# Designing a minibinder for a bacterial GrpB family protein

The target is a GrpB family protein from bacteria.

Target sequence: MTAAHPNYRIVEHDPAWAAVFTAERERLAMALGLPPGRIEHIGSTAVPRLGAKPIVDIMAGAESEADYARHASPLAALGYEDRGETVPGTRYIRKAGPPRVNLHLTVFEAPFWVDHLLFRDFLREHGETAREYERLKRRILAEVGPDPPAYNAAKEAFINSVLSRARPGGCA

Starting minibinder: MRPGRDPEDDAMEAAWTLRNSDDPDEQREALRELDIYLDDEEEAYELYRFMGYSPEEAEYYRRAFREYKEAARRARAA

Here is the predicted structure of the unmutated complex.
């Protein structure tokens, strides 16, 4: 099979993804003047043994949205390009690969920050749920053909179920 | 908030919407979204091909995306 554009295919988990994150965390922490704990590996590449698109998602937690402007030049110097606000209060910023890095600049402890960590941590702690997530994604892409609204709806339902179980007071 | 909805998934949905919507406002919004997620018209072509559309359809949307980007660039410069 020829993979002309691998960013849209789910591939087997690559342990090197964690190494890419670790190196990038160091660069980002220094460039942005943020503690390393404000820079987190998120998304499916952050879950051991979980197949994923080969794109490393990183989340950086600024103190406030007012800080975003001062981060623009340091991020550009590291090769990042700001693509805009794709979620209210969160900027989508991208660095070419391989692997491509998606940087999500958000406010520390805002809903985006909290929910992405809850989802990641739940999948890290519940391996069978992580495998269900991978099977869902692979099945829909393989069997239905490219029906992105149906694929995205099925993923959203799964993710909301996980978040409901992960939040305080939820059924794990 | 939707932690599992990534930019590449949004790009696929925008490409689908551009192809399948009859609403000009939705089509224009889909092009704007593609401009957020795609590097260039070659990525647009490859995305439509990945989604199973014919070479002819993928070429049509590659050109539509290129024209959108040129128009958007001119509007920002004005």
């Amino acid at each position: 099979m020829t993979a002309a554009h691998p960013n849209y295919r789910i591939v087997e988990h690559d342990p090197a993804w964690a190494a890419v994150f670790t190196a990038e965390r160091e660069r980002l922490a220094m460039a942005l003047g943020l503690p390393p704990g404000r820079i987190e590996h998120i998304g499916s590449t952050a879950v051991p043994r979980l197949g994923a698109k080969p794109i490393v998602d990183i989340m950086a937690g600024a103190e406030s949205e007012a800080d975003y402007a001062r981060h623009a030049s340091p991020l550009a110097a590291l090769g990042y390009e700001d693509r805009g606000e794709t979620v209210p209060g969160t900027r989508y910023i991208r660095k070419a690969g391989p692997p491509r890095v998606n940087l999500h600049l958000t406010v520390f402890e805002a809903p985006f920050w909290v929910d992405h960590l809850l989802f990641r941590d739940f999948l890290r702690e519940h391996g069978e749920t992580a495998r269900e997530y991978e099977r869902l994604k692979r099945r829909i892409l393989a069997e239905v053909g490219p029906d992105p609204p149906a694929y995205n709806a099925a993923k959203e339902a799964f993710i909301n179920s996980v978040l409901s179980r992960a939040r305080p007071g939820g059924c794990a | 908030m939707r932690p599992g909805r990534d930019p590449e998934d949004d790009a696929m949905e925008a490409a689908w919407t551009l192809r399948n919507s009859d609403d000009p406002d939705e089509q224009r919004e889909a092009l704007r979204e593609l401009d957020i997620y795609l590097d260039d018209e070659e990525e647009a072509y490859e995305l439509y091909r990945f989604m199973g559309y014919s070479p002819e359809e993928a070429e049509y949307y590659r050109r539509a995306f290129r024209e959108y980007k040129e128009a958007a660039r001119r509007a920002r410069a004005a």

All structures and binding effects here are predicted by computer, not measured.

## Contacts across the three helices

Binder E46, in helix 3, rests against target H5. Is the E46A variant a stronger or weaker binder than the starting design, our baseline? Neither: it is predicted to be about on par, so the baseline stays. Alanine still touches H5, which suggests that the carboxylate adds little.

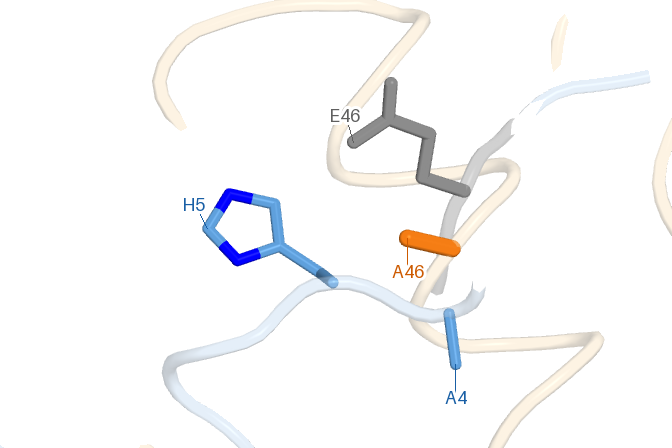
E46A beside target A4 and H5, with the old side chain gray, the new one orange and target residues blue. Here and below, any dashes link polar atoms that lie close in one sampled model; the text counts only contacts that most of the models share.

Binder M12, in helix 1, lies against target Y8, P148 and Y151. Can you tell whether M12Q improves or worsens binding? It looks neutral in the prediction and is not kept. Glutamine loses Y151 but holds Y8 and P148, so a polar side chain of similar length seems adequate.

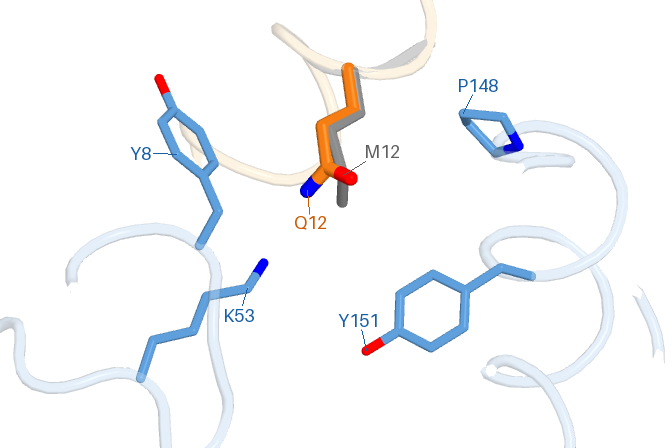
M12Q with target Y8, K53, P148 and Y151.

In helix 2, binder Y37 touches target T86 and Y92, while its backbone hydrogen-bonds to R94. Would Y37I help or hurt the interaction? Neither, really, by prediction, and tyrosine stays. Isoleucine gives up Y92 but retains T86 and the backbone bond, so the ring appears dispensable.

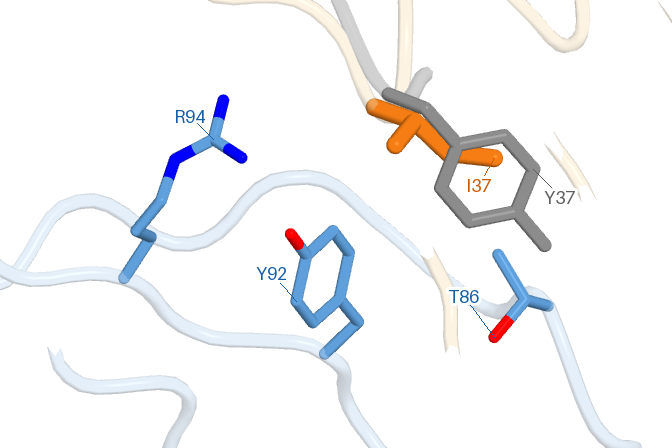
Y37I with target T86, Y92 and R94.

Binder E8, in helix 1, touches target Y8, K53 and I55, forms a salt bridge with R100 and hydrogen-bonds to N102. Is E8V+Y37F, which also changes that helix 2 tyrosine, stronger or weaker? It is modelled as about level and is left behind. Phenylalanine preserves the tyrosine's contacts, while valine keeps only target Y8 and K53. The glutamate's polar bonds may barely repay the cost of shedding water.

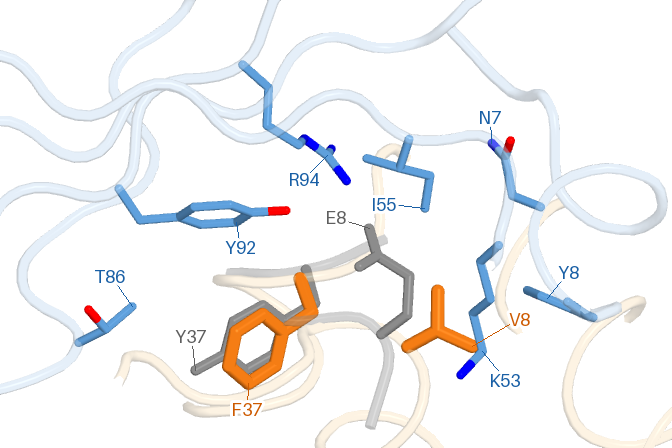
E8V+Y37F with target N7, Y8, K53, I55, T86, Y92 and R94.

## The loops and helix 1

Binder P3, in the N-terminal loop, touches target I159 and L163. Binder D39, in the loop after helix 2, forms salt bridges with target R83, R94 and R100. Does P3F+D39E improve or worsen binding? It improves predicted binding and becomes the baseline. Phenylalanine keeps proline's partners and also reaches D115 and H116, whereas E39 touches R94 and retains only the R100 bridge. A large ring filling the space between target helices is the likelier benefit, though the replacements are not tested separately.

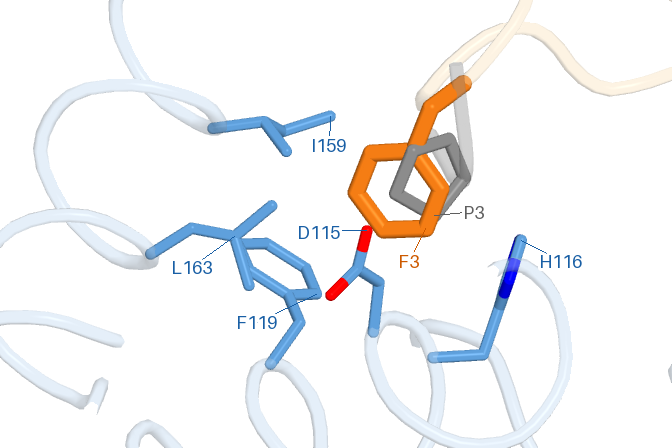
P3F near target D115, H116, F119, I159 and L163, with the old binder laid onto the new pose.

Binder D9, in helix 1, pairs with target K53 and K155, and binder L47, in helix 3, leans on target Y8. Would D9L+L47I help or hurt? It is predicted to hurt, and we drop it. L9 trades the salt bridges for contact with I140, N152 and K155, while I47 still meets Y8. Leucine may crowd a polar site, or β-branched isoleucine may suit the helix less well.

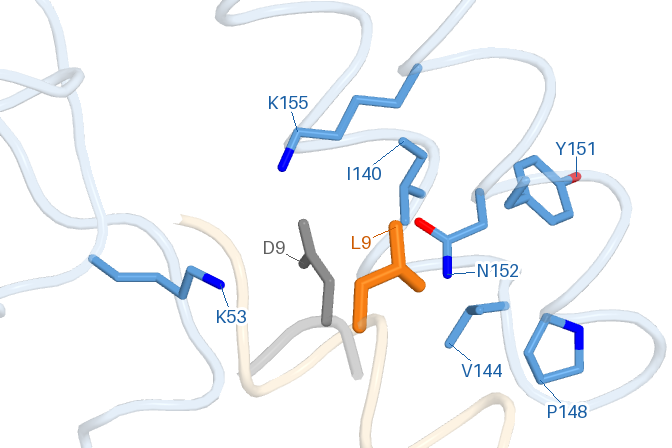
D9L with target K53, I140, V144, P148, Y151, N152 and K155.

Binder W16, in helix 1, covers target P148 and P149. Is W16I stronger or weaker than the baseline? Weaker, the prediction says, so tryptophan stays. Isoleucine reaches only P148. Proline rings stack well against aromatic faces, and a compact aliphatic group probably cannot replace the broad indole.

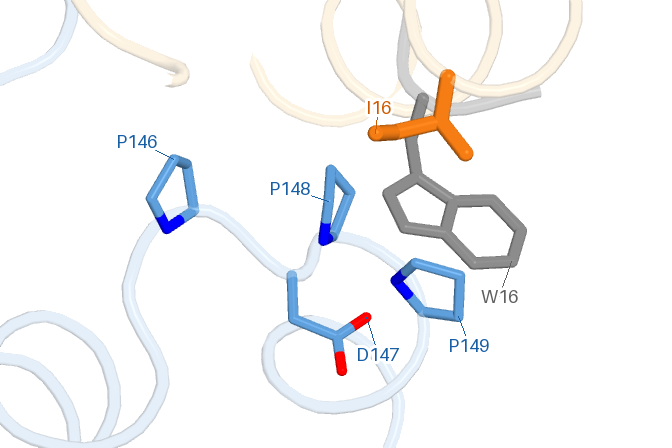
W16I with target P146, D147, P148 and P149.

Binder R5, in the N-terminal loop, lies along target N152 and E156, and E8 still engages target R100 and N102. Can you tell what R5Y+E8Y does to binding? It worsens it in the model and is discarded. Binder Y5 moves to target T86. The tyrosine at position 8 hydrogen-bonds to target N7 and R100, but the salt bridge and N102 bond are gone. Since a variant with valine here is tolerated, bulk or the relocated residue 5 seems a better explanation than lost charge.

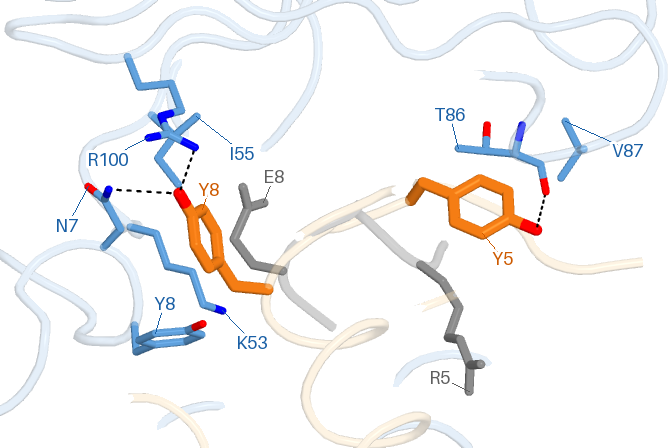
R5Y+E8Y with target N7, Y8, K53, I55, T86, V87 and R100.

Binder D9 bridges target K53 and K155, and E39 touches target R94 and pairs with R100. Would D9T+E39A help or hurt? Neither, as computed, and both acids stay. Threonine settles against Y151, and alanine only grazes R83 and R94. Binder E8 picks up a bridge to K53, perhaps compensating. These acids seem replaceable, so lost charge alone is unlikely to explain the D9L+L47I result.

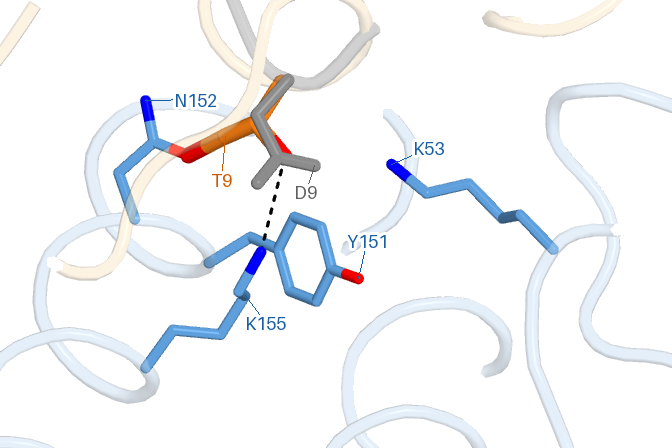
D9T with target K53, Y151, N152 and K155.

Binder E8 sits between target K53 and R100, while E13, further along helix 1, touches target P149 and hydrogen-bonds to N152. Is E8R+E13K stronger or weaker? It is predicted to be far weaker and is set aside. Arginine keeps only target Y8 and I55, lysine scarcely reaches P148 and N152, and binder D6 loses its K53 bridge. Bringing positive charge to a basic surface probably costs more than simply removing an acid, though the blame cannot be divided.

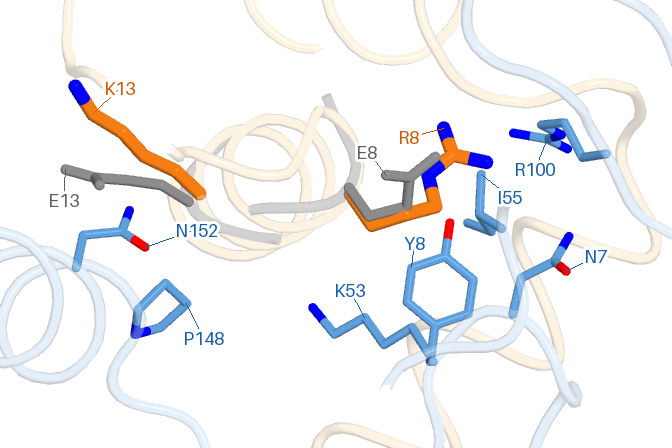
E8R+E13K with target N7, Y8, K53, I55, R100, P148 and N152.

## Helix 2 and the R83 strand

In the baseline, binder I36 in helix 2 engages target R83 through a backbone hydrogen bond. Does I36N improve or worsen binding? It worsens predicted binding, so isoleucine remains. The backbone bond survives, and the local contacts offer no explanation. Farther off, binder D6 loses its K53 bridge, so the effect may be indirect.

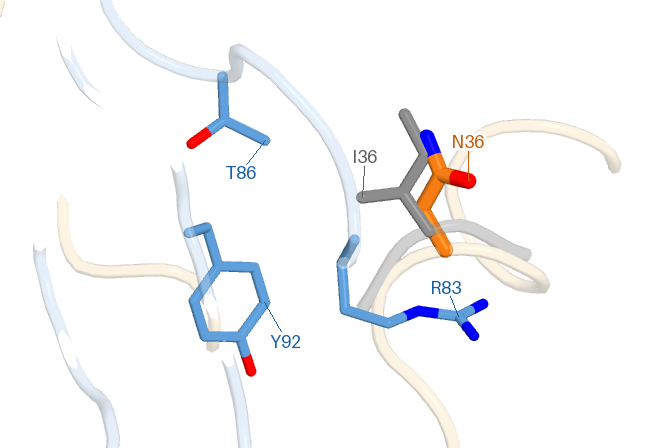
I36N with target R83, T86 and Y92.

## The N-terminal loop and helix 3

Binder R5 still lies against target N152 and E156. Would R5Q help or hurt? It is expected to help, and it joins the baseline. Glutamine touches only N152, so added contact at this position is not the reason. Arginine had no salt bridge to lose, and removing its charge near target K155 may ease repulsion.

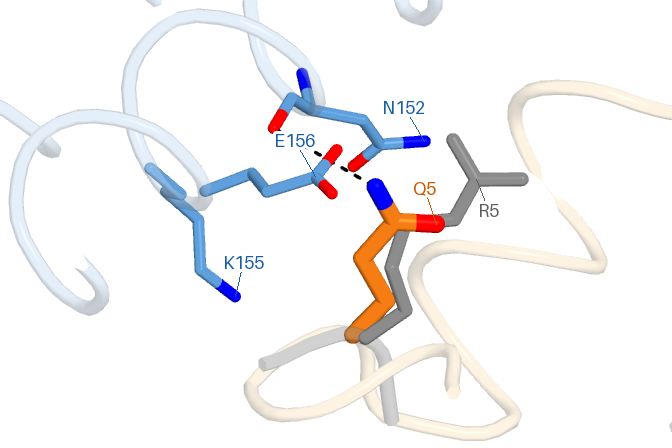
R5Q with target N152, K155 and E156.

Binder M1 touches target V87 and F112, and M51, in helix 3, touches target P148. Is M1H+M51L stronger or weaker than the baseline? Stronger, by prediction, and both replacements carry forward. Histidine finds no lasting partner, while leucine meets P146 as well as P148. That points toward leucine, although this variant alone cannot separate the two.

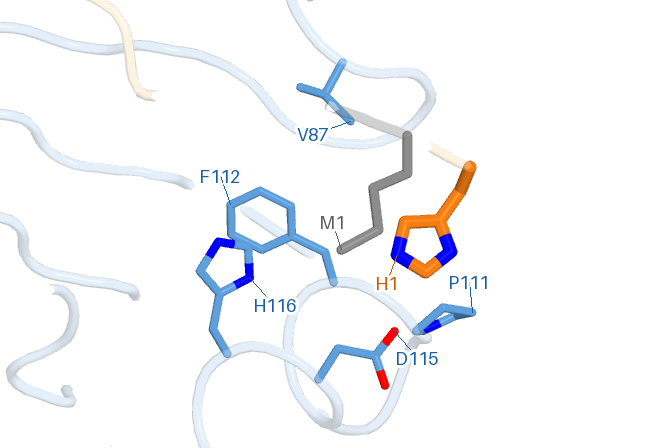
M1H with target V87, P111, F112, D115 and H116.

Binder Q5 touches target N152. Binder E43, in helix 3, lies against target H5 and P6, hydrogen-bonds to Y8 and pairs with R100. Can you tell whether Q5M+E43S improves or worsens binding? The model says it worsens it, and the baseline holds. Methionine shifts to a different site, among target I42, G43, D57, H104, F112 and H116, while serine makes no steady contact. The loop's new contacts apparently do not offset its rearrangement, the loss of E43, or both.

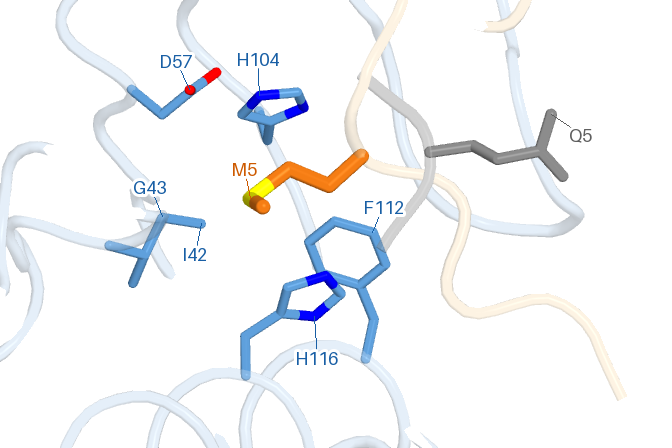
Q5M near target I42, G43, D57, H104, F112 and H116, with the old binder laid onto the new pose.

Binder E13 meets target P149 and N152, and E46 rests on target H5. Would E13D+E46P help or hurt? It is predicted to hurt badly and goes no further. Aspartate keeps the N152 hydrogen bond but loses P149, and proline still touches H5. Alanine is tolerated at 46, so the main suspect is proline's backbone, which lacks the amide hydrogen a helix needs. The shorter D13 may also contribute.

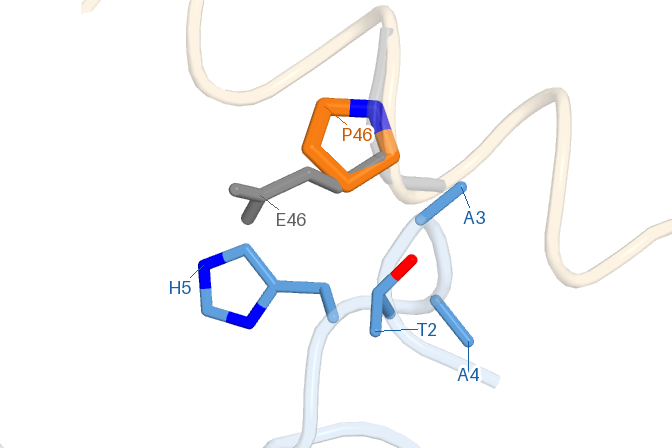
E46P with target T2, A3, A4 and H5.

Binder L51 lies against target P146 and P148. Is L51M, which restores the original residue, stronger or weaker? Weaker in the prediction, so leucine stays. Methionine touches both prolines this time, so reach does not explain the difference; the less flexible leucine may fit more snugly. This single replacement supports crediting L51 with at least part of the earlier paired gain.

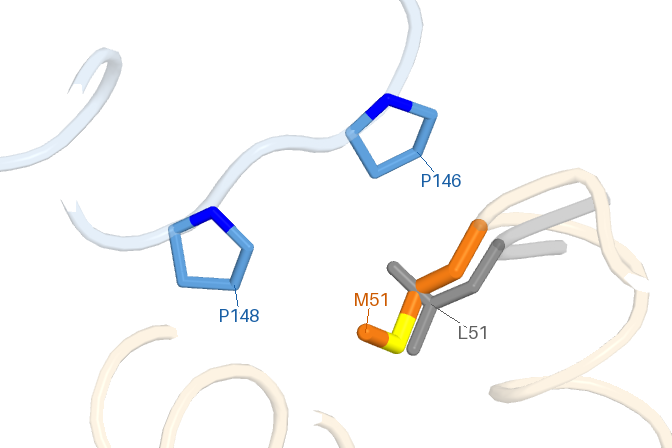
L51M with target P146 and P148.

## The central strands and the Y8 loop

Binder P7, at the start of helix 1, nestles against target Y92, N102 and H104, while L47 touches target Y8. Does P7N+L47M improve or worsen binding? Predicted binding worsens, and neither replacement is kept. Methionine retains Y8, but asparagine holds only Y92, and binder R2 loses its bridge to target E156. Proline's rigid ring may both fill this site and steady the preceding loop, though L47M could share the cost.

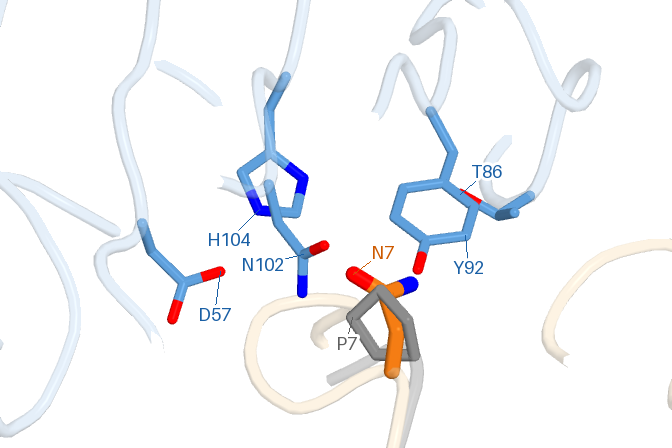
P7N with target D57, T86, Y92, N102 and H104.

Binder Y37 touches target T86 and Y92, and F50, in helix 3, lies against target Y8 and R9. Would Y37S+F50R help or hurt? It hurts greatly in the model, leaving the baseline unchanged. Serine keeps only the backbone bond to R94. Arginine touches Y8 and hydrogen-bonds to its backbone, but loses R9. Shrinking residue 37 this far, or placing a positive charge near target R9, could each be responsible.

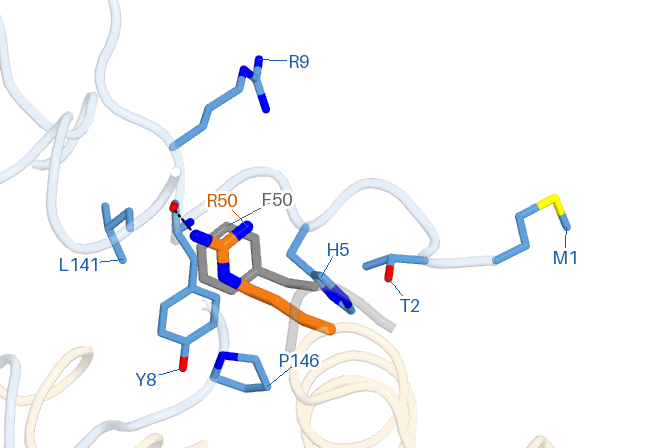
F50R with target M1, T2, H5, Y8, R9, L141 and P146.

## What the target wants

The best design carries M1H+P3F+R5Q+D39E+M51L and is predicted to bind far better than the starting one.

Final sequence: HRFGQDPEDDAMEAAWTLRNSDDPDEQREALRELDIYLEDEEEAYELYRFLGYSPEEAEYYRRAFREYKEAARRARAA

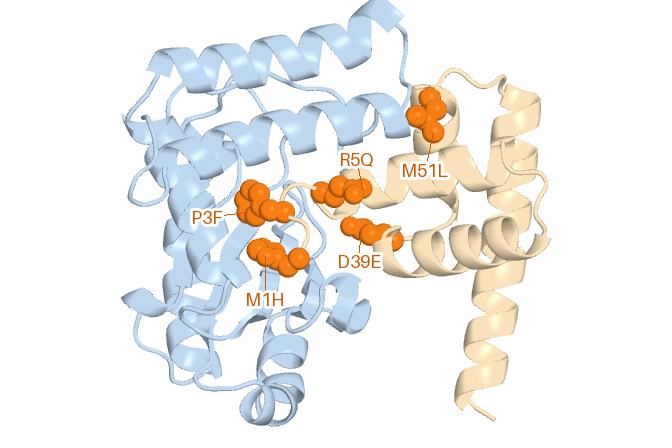
The final complex, with the target pale blue, the binder pale orange and side chains that differ from the start as orange spheres.

The predictions favor nonpolar cover for the target's proline-rich stretch: binder W16 over P148 and P149, and L51 against P146 and P148. Single replacements support both. Paired replacements suggest an aromatic residue at binder position 3, among target H116, F119, I159 and L163, along with P7 against the central strands and F50 beside target Y8 and R9. Binder position 5 does better with glutamine than arginine, and position 36 with isoleucine than asparagine. Position 37 accepts several sizeable hydrophobic side chains, while 12 tolerates glutamine and 46 alanine.

Binder acids D6, E8, D9, E39 and E43 complement target K53, K155 and R100, although some can give way to small neutral residues without predicted loss. The predictions argue against adding positive charge along this face, putting proline inside helix 3, and introducing hydrophobic residues at position 5 that draw it away from target N152, though those warnings rest largely on paired replacements.